# Designing an antibody Fv against an IS110 family transposase

Target, an IS110 family transposase sequence from Methyloglobulus sp.: MIMANKQLKNTIPEAKPTLFAGIDVDAEELILVIRKNGKPFDPQKFANTPADRARLARKLTKLPGIIVCLEATGVYHFDLALALHDAGVLLMVINPKASHNFAKVLMKNSKTDAVDADTLAEYAARMDFVAWTRPSDEKLALRSFA

Starting antibody: VH: QVQLVQSGAEVKKPGASVKVSCKASGYIPKYFSYSWVRQAPGQGLEWMGVIYSDDSPNYAQKLQGRVTMTTDTSTSTAYMELRSLRSDDTAVYYCARFSEAYGAVWGQGTTVTVSS VL: DIQMTQSPSSLSASVGDRVTITCRASEDVEIFLSWYQQKPGKAPKLLIYAADNLQTGVPSRFSGSGSGTDFTLTISSLQPEDFATYYCQQDNKGPTFGQGTKLEIK

Here is the predicted structure of the unmutated complex.
């Protein structure tokens, strides 16, 4: 799916979104927090493995119109970003500075994986959607040789 | 609009197999799944399983070992095969897609009657 | 498997009545709860997804609420076309349906 000048129009639901998620990603673990109508739900843990990335992506496809936010964490987020995008999930990936500054605005006092995931979910809920740009399959093949 | 059109009614004897097809028409997204749900006469809905676009199925535990779900992407068709039929397999069999921007889409149903 | 129990199993009501149907899950299903309407000889029709989100084209008299294990479908002012059987379905861990609630005209 190619994101162009009109991609925001094609990827944002016509109705105002009510479902948002943040996923905190490290090398071994994914922590999901879903927000609905401004209320966070209990965090959920997944392994950062192909099977659990697929399972997480499938789960999120059951929530039409959900907007998901990840933080760019070097390489650890990348396989999940691919899985989510390729499943048709509306995805944004933000840099750590944006995530850190947003957490300061929310006055977060705790730095747990669940709090970090919820911060990303709130970012998705409050900030403009900017779709993550997926690399082409050709570019992915070149990366796998590195 | 996505539409799901199923194969016609079947009458089978106990011990036989049945294979129901479900052809999708209209726009088919790259990432899809097909669920199969059945309904015995006068009874509620029973989920049978799902087949995902990567050819991985997940079957209801009750039917494990008797059911096979597949897809043929070249024809946009999903298949559900139920083996070793019993009289209590008499039901209407539905294919459905429960996901995403198109909401839930159901086939028209396929009546399978198992009688001796 | 997660069992879904609906209450009541059947209900008689008049046009204009407010109708409430409940659904209880044997385990936490979060918000992965849908409501379906089915008329005789027809495939089920999705009304509500994610516990309380109204499907496109469904009248606003239908609403859903709840999370976790306890969920409610409400029809605020019953119409003649609303006489049908209603099912809840969870899809958190292997989809399962409630046994259905038959809504009849009084």
């Amino acid at each position: 799916m190619i994101m162009a000048n009109k991609q925001l129009k094609n990827t944002i639901p016509e109705a105002k979104p009510t479902l948002f998620a943040g996923i905190d990603v490290d090398a071994e673990e994914l922590i999901l927090v879903i927000r609905k109508n401004g209320k966070p739900f209990d965090p959920q843990k997944f392994a950062n493995t192909p099977a659990d990335r697929a399972r997480l992506a499938r789960k999120l496809t059951k929530l039409p119109g959900i907007i998901v936010c990840l933080e760019a964490t070097g390489v650890y987020h990348f396989d999940l970003a691919l899985a989510l995008h390729d499943a048709g999930v509306l995805l944004m990936v933000i840099n750590p500075k944006a995530s850190h500054n947003f957490a300061k605005v929310l006055m977060k006092n705790s730095k747990t994986d669940a709090v970090d995931a919820d911060t990303l979910a709130e970012y998705a809920a409050r900030m403009d959607f900017v779709a993550w740009t997926r690399p082409s399959d050709e570019k992915l093949a070149l990366r796998s040789f590195a | 609009q996505v539409q799901l059109v199923q194969s016609g009614a079947e009458v089978k004897k106990p011990g036989a197999s049945v294979k129901v097809s479900c052809k999708a028409s209209g726009y088919i997204p790259k990432y899809f799944s097909y669920s199969w749900v059945r309904q015995a006469p006068g009874q509620g809905l029973e989920w049978m399983g799902v087949i995902y676009s990567d050819d991985s199925p997940n079957y209801a535990q009750k039917l494990q070992g008797r059911v096979t779900m597949t897809t043929d992407t070249s024809t946009s068709t999903a298949y559900m095969e139920l083996r070793s039929l019993r009289s209590d397999d008499t039901a209407v069999y539905y294919c459905a897609r429960f996901s995403e921007a198109y909401g839930a889409v159901w086939g028209q149903g396929t009546t399978v009657t198992v009688s001796s | 498997d997660i069992q879904m129990t609906q209450s009541p199993s059947s209900l008689s009501a008049s046009v204009g009545d407010r109708v409430t149907i409940t659904c209880r899950a044997s385990e936490d299903v979060e918000i992965f709860l849908s409501w379906y309407q089915q008329k005789p000889g027809k495939a089920p029709k999705l009304l509500i997804y994610a516990a309380d989100n109204l499907q496109t084209g469904v009248p606003s008299r239908f609403s859903g609420s709840g999370s976790g294990t306890d969920f409610t479908l409400t029809i605020s002012s019953l119409q003649p076309e609303d006489f049908a059987t209603y099912y809840c379905q969870q899809d958190n861990k292997g989809p399962t349906f409630g046994q259905g609630t038959k809504l009849e005209i009084k």

The site combines a basic helix (Arg58, Lys59, Lys62), strand residues Lys36 and Gln44, and nonpolar loop residues Phe41, Leu63 and Pro64. Antibody residues are labelled heavy-chain or light-chain, and all others belong to the target. Numbering is sequential along each chain.

All structures and binding outcomes here are computed, and none has been measured. The starting antibody is the first running best.

## Around the basic helix

Q: Variant 1 combines heavy-chain D54E with light-chain Y49L and A50Y. The original residues, respectively, form a salt bridge with Arg58, rest on Pro64 and make a backbone hydrogen bond with Lys36. Does this help or harm predicted binding?

A: It harms it greatly. No reliable pose emerges, so the responsible substitution is unknown.

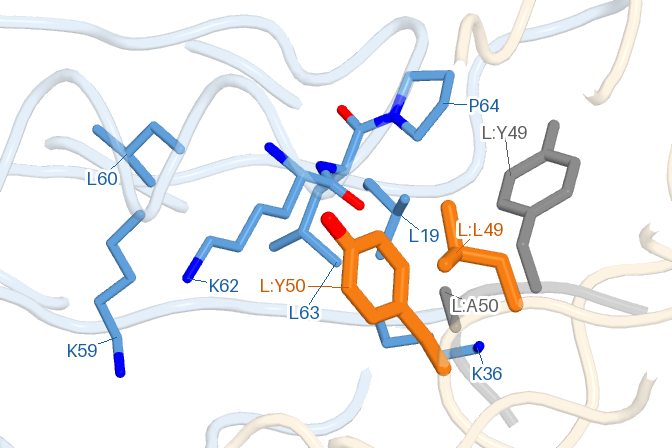
Light-chain A50Y and Y49L are overlaid on the earlier pose near Lys36 and Pro64, with old side chains gray, new ones orange and target residues blue. The close-ups each come from a single predicted structure, whose polar contacts are dashed; the text counts only contacts that most of the models share.

Q: Variant 2 makes heavy-chain Y52L and light-chain F32Y and N92Y. The old tyrosine lies against Arg58, the phenylalanine meets Lys59, Lys62 and Leu63, and the asparagine hydrogen-bonds to Lys59. Is predicted affinity enhanced?

A: No, it is sharply diminished. The antibody's placement becomes too uncertain to explain why.

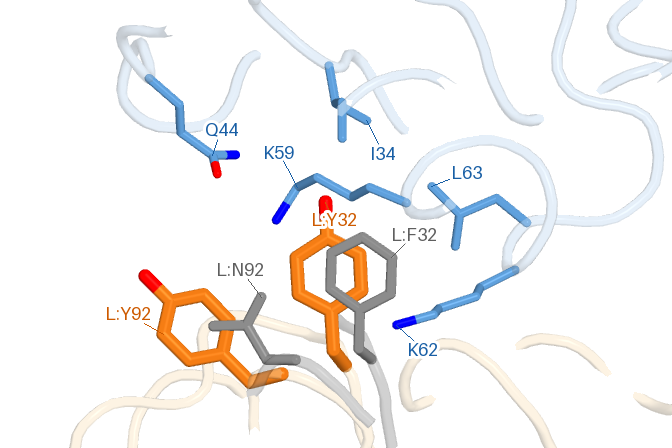
Light-chain F32Y and N92Y are overlaid on the earlier pose beside Lys59, Lys62 and Leu63.

Q: Variant 3, heavy-chain E100A, shortens a CDR-H3 glutamate that grazes Thr61 and Pro64. Which is predicted to bind more strongly, the variant or the running best?

A: The running best, by far. The variant has no dependable pose. Such faint contacts hardly explain this, so the glutamate may instead support the loop's shape or complement the site's positive charge.

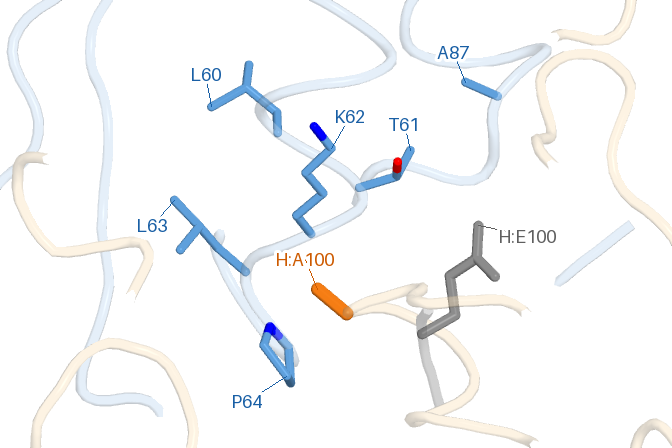
Heavy-chain E100A is shown near Thr61 and Pro64.

Q: Variant 4 joins heavy-chain S56Y to light-chain E30S and I31L in CDR-L1. The old serine hydrogen-bonds to Arg58, the glutamate bonds to Gln44 and pairs with Lys59, and the isoleucine touches Lys36, Phe41 and Leu63. Does this give better predicted affinity?

A: Yes, and all three substitutions carry forward in the new running best. The pose shifts, and heavy-chain Tyr56 has no lasting contact. Light-chain Ser30 meets Phe41, while light-chain Leu31 keeps the isoleucine's partners.

Elsewhere, light-chain Phe32 reaches Ile34, light-chain Asn92 adds a backbone hydrogen bond with Lys59, light-chain Ala50 loses its bond with Lys36, and light-chain Asp28 approaches the like-charged Asp42. Better overall seating may outweigh the lost polar contacts, though no single substitution can be credited.

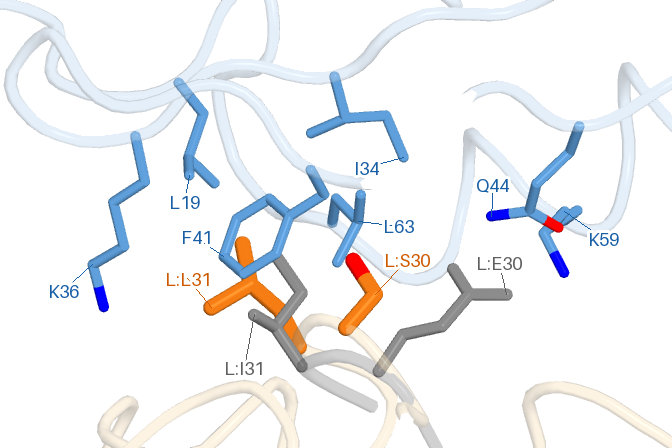
Light-chain I31L and E30S are shown with Lys36, Phe41, Gln44, Lys59 and Leu63.

Q: Variant 5 makes heavy-chain Y31F and Y52F and light-chain N53I. The first tyrosine contacts Asp86 and Ala87, the second contacts Arg58, and the asparagine brushes Pro64. Would this help or hurt the modelled interaction?

A: It hurts badly, leaving no credible pose. Each substitution removes a polar group, but which loss matters is unresolved.

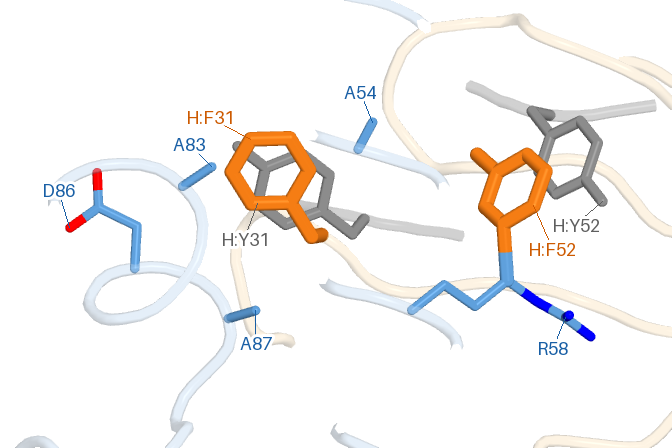
Heavy-chain Y31F and Y52F are shown with Arg58, Asp86 and Ala87.

## The light-chain loops and the target's lysines

Q: Variant 6 carries heavy-chain Y52D and light-chain L31D and N92W. The tyrosine leans on Arg58, the leucine on Lys36, Phe41 and Leu63, and the asparagine hydrogen-bonds to Lys59. Does this help or harm predicted binding?

A: It harms it severely, and the complex cannot be placed reliably. A charge against Phe41 and Leu63 could be costly, but that substitution is not tested alone.

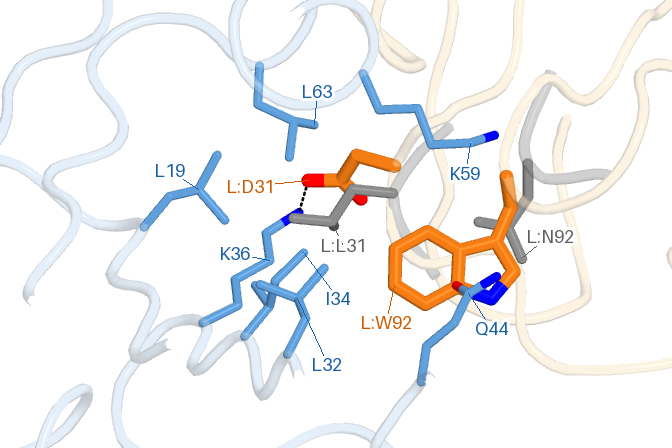
Light-chain N92W and L31D are shown with Lys36, Gln44, Lys59 and Leu63.

Q: Variant 7 makes light-chain N53D, D91S and N92D. The old residues, respectively, skim Pro64, form a salt bridge with Lys62 and hydrogen-bond to Lys59. Is expected affinity enhanced over the running best?

A: No, it is greatly diminished, with no trustworthy pose. Extra negative charge alone seems insufficient at this basic site.

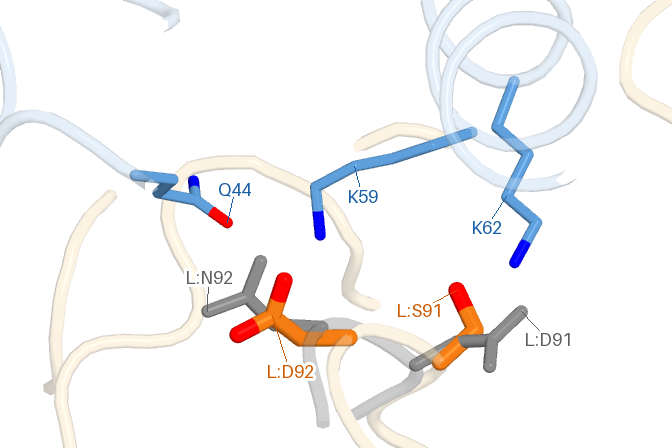
Light-chain N92D and D91S are overlaid on the earlier pose beside Gln44, Lys59 and Lys62.

Q: Variant 8, light-chain D91E, lengthens the CDR-L3 aspartate that lies against Lys62 and pairs with its charge. How does it rank against the running best?

A: The running best is predicted to bind far more strongly. Glutamate keeps the salt bridge but loses the close packing, and the pose moves, bringing heavy-chain Tyr31 against Arg58. Since charge is unchanged, side-chain length probably matters here.

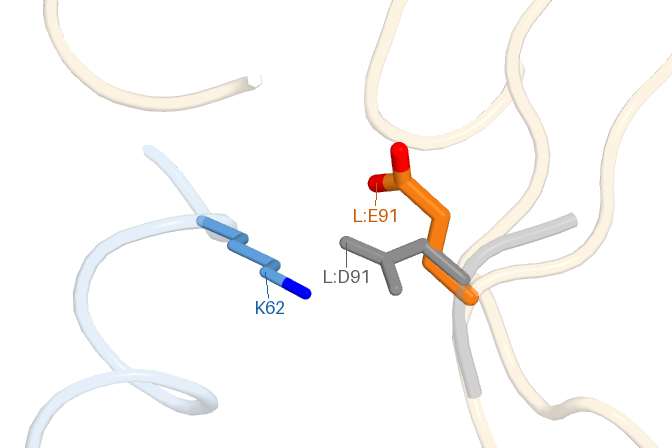
Light-chain D91E is shown with Lys62.

Q: Variant 9, light-chain F32W, enlarges the CDR-L1 ring nestled among Ile34, Lys59, Lys62 and Leu63. Does it give better predicted affinity?

A: No, much poorer, and no convincing pose remains. The space may fit phenylalanine too closely for anything larger, consistent with the tyrosine in variant 2.

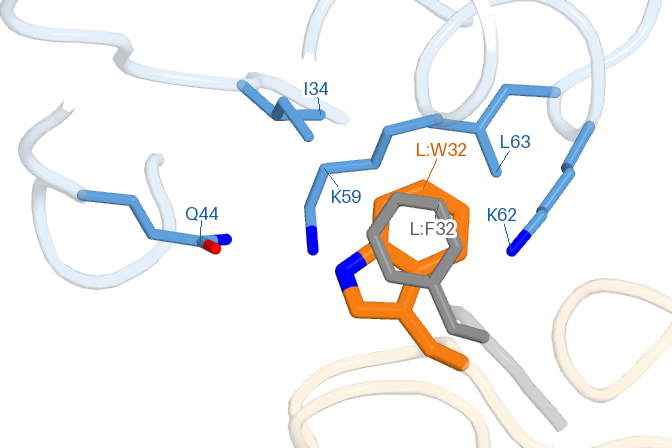
Light-chain F32W is overlaid on the earlier pose among Ile34, Lys59, Lys62 and Leu63.

Q: Variant 10, light-chain A50V, replaces the CDR-L2 alanine resting on Pro64. Would it help or hurt the computed interaction?

A: It hurts greatly. Valine touches both Leu63 and Pro64, but the pose shifts and light-chain Leu31 loses Leu63. The added bulk plausibly displaces a more useful contact.

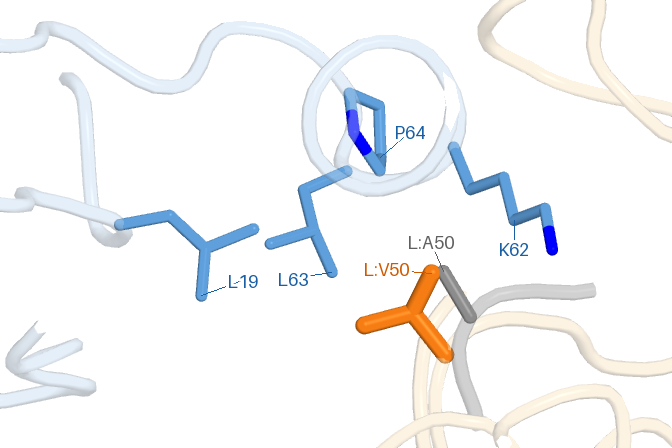
Light-chain A50V is shown with Leu63 and Pro64.

Q: Variant 11 makes light-chain S30N, A50S and D52L. The old serine touches Phe41, the alanine touches Pro64, and the aspartate forms a salt bridge with Lys36. Does this help or harm predicted binding?

A: It harms it severely, and the binding geometry becomes uncertain. Removing the partner of Lys36 is one possible cause, inseparable here from the others.

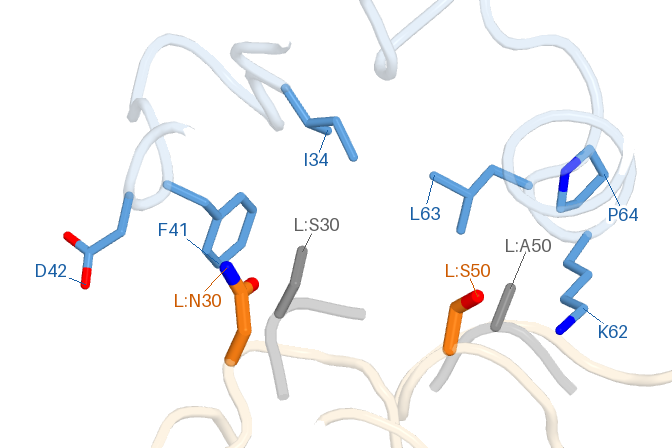
Light-chain A50S and S30N are overlaid on the earlier pose near Phe41 and Pro64.

## CDR-H3 and the rim

Q: Variant 12 combines heavy-chain E100S with light-chain D91S and N92D. The glutamate now rests against Thr61 and Pro64, the aspartate pairs with Lys62, and the asparagine bonds to Lys59. Is modelled affinity enhanced?

A: No, it is much diminished, with no reliable placement. This echoes variants 3 and 7 without isolating a cause.

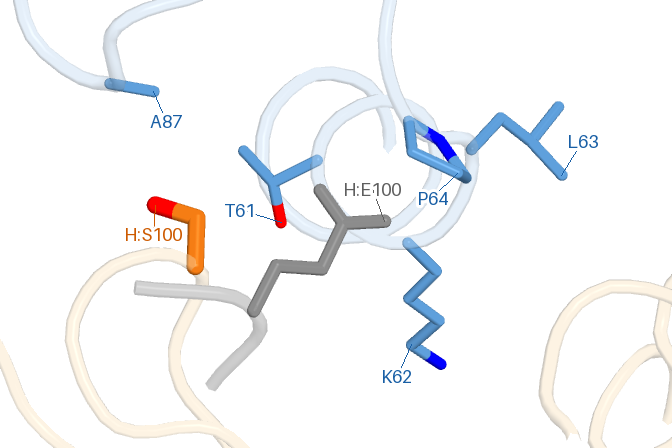
Heavy-chain E100S is overlaid on the earlier pose near Thr61 and Pro64.

Q: Variant 13, light-chain D28H, replaces the CDR-L1 aspartate close to the target's Asp42. Which is expected to bind more strongly, the variant or the running best?

A: The running best, by a wide margin. Histidine settles against Phe41 and the pose moves. Relieving a like-charge pairing should be favorable, so the contacts do not explain this result.

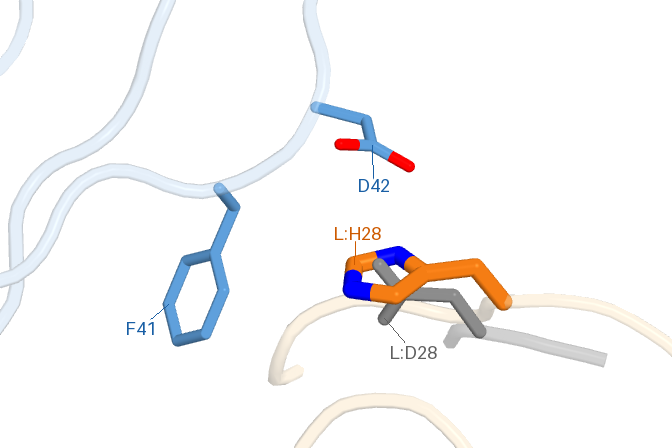
Light-chain D28H is shown with Phe41 and Asp42.

Q: Variant 14, heavy-chain Y102D, replaces a CDR-H3 tyrosine that has no persistent target contact. Does it give better predicted affinity?

A: Yes, and it becomes the running best. The aspartate also lacks a stable partner, but the pose shifts and heavy-chain Asp55 gains a salt bridge with Arg58. The benefit appears indirect, perhaps through loop shape or long-range attraction.

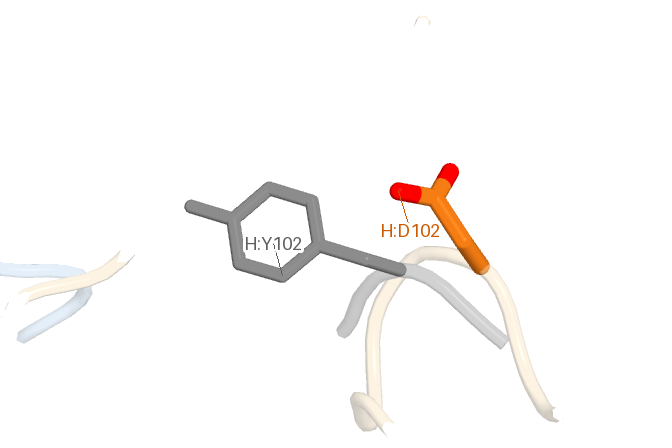
Heavy-chain Y102D is shown with no target residue close enough to draw.

Q: Variant 15, heavy-chain A101R, replaces an alanine that just reaches Lys6. Would it help or hurt the predicted interaction?

A: Neither, really, so the running best stays. Arginine finds no consistent partner, suggesting that this position contributes little directly.

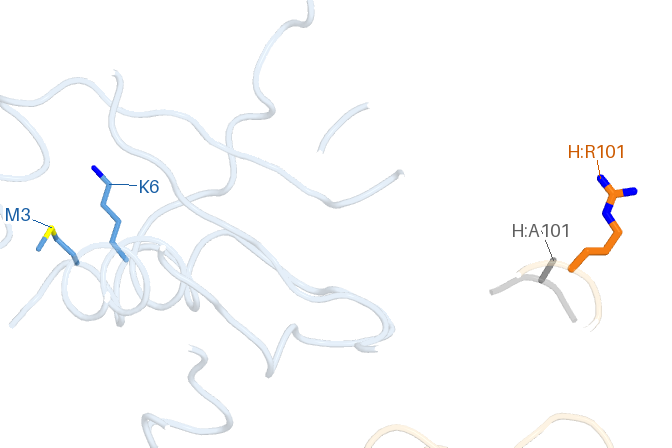
Heavy-chain A101R is shown with Met3 and Lys6.

## The whole interface

The overall best carries heavy-chain S56Y and Y102D and light-chain E30S and I31L. It is predicted to bind far better than the starting antibody, with moderate confidence in its modelled interface.

Its sequence: VH: QVQLVQSGAEVKKPGASVKVSCKASGYIPKYFSYSWVRQAPGQGLEWMGVIYSDDYPNYAQKLQGRVTMTTDTSTSTAYMELRSLRSDDTAVYYCARFSEADGAVWGQGTTVTVSS VL: DIQMTQSPSSLSASVGDRVTITCRASEDVSLFLSWYQQKPGKAPKLLIYAADNLQTGVPSRFSGSGSGTDFTLTISSLQPEDFATYYCQQDNKGPTFGQGTKLEIK

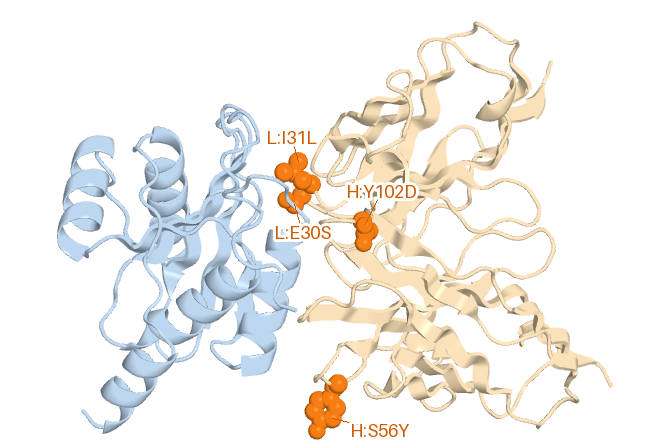
The final complex shows the target in pale blue, the antibody in pale orange and the substituted side chains as orange spheres.

The predictions favor a closely fitted nonpolar center: light-chain Leu31 against Phe41 and Leu63, light-chain Phe32 between Ile34 and the helix, and a small light-chain Ala50 beside Pro64. Short polar side chains meet the target's lysines, with light-chain Asp52 at Lys36, light-chain Asp91 at Lys62 and light-chain Asn92 at Lys59. Heavy-chain Tyr52 and Asp55 offer Arg58 a ring and an acid.

Single substitutions argue most clearly against adding bulk at light-chain positions 32, 50 and 91. They also favor acids at heavy-chain positions 100 and 102 and light-chain position 28, even though their direct contacts look faint, absent or unfavorable.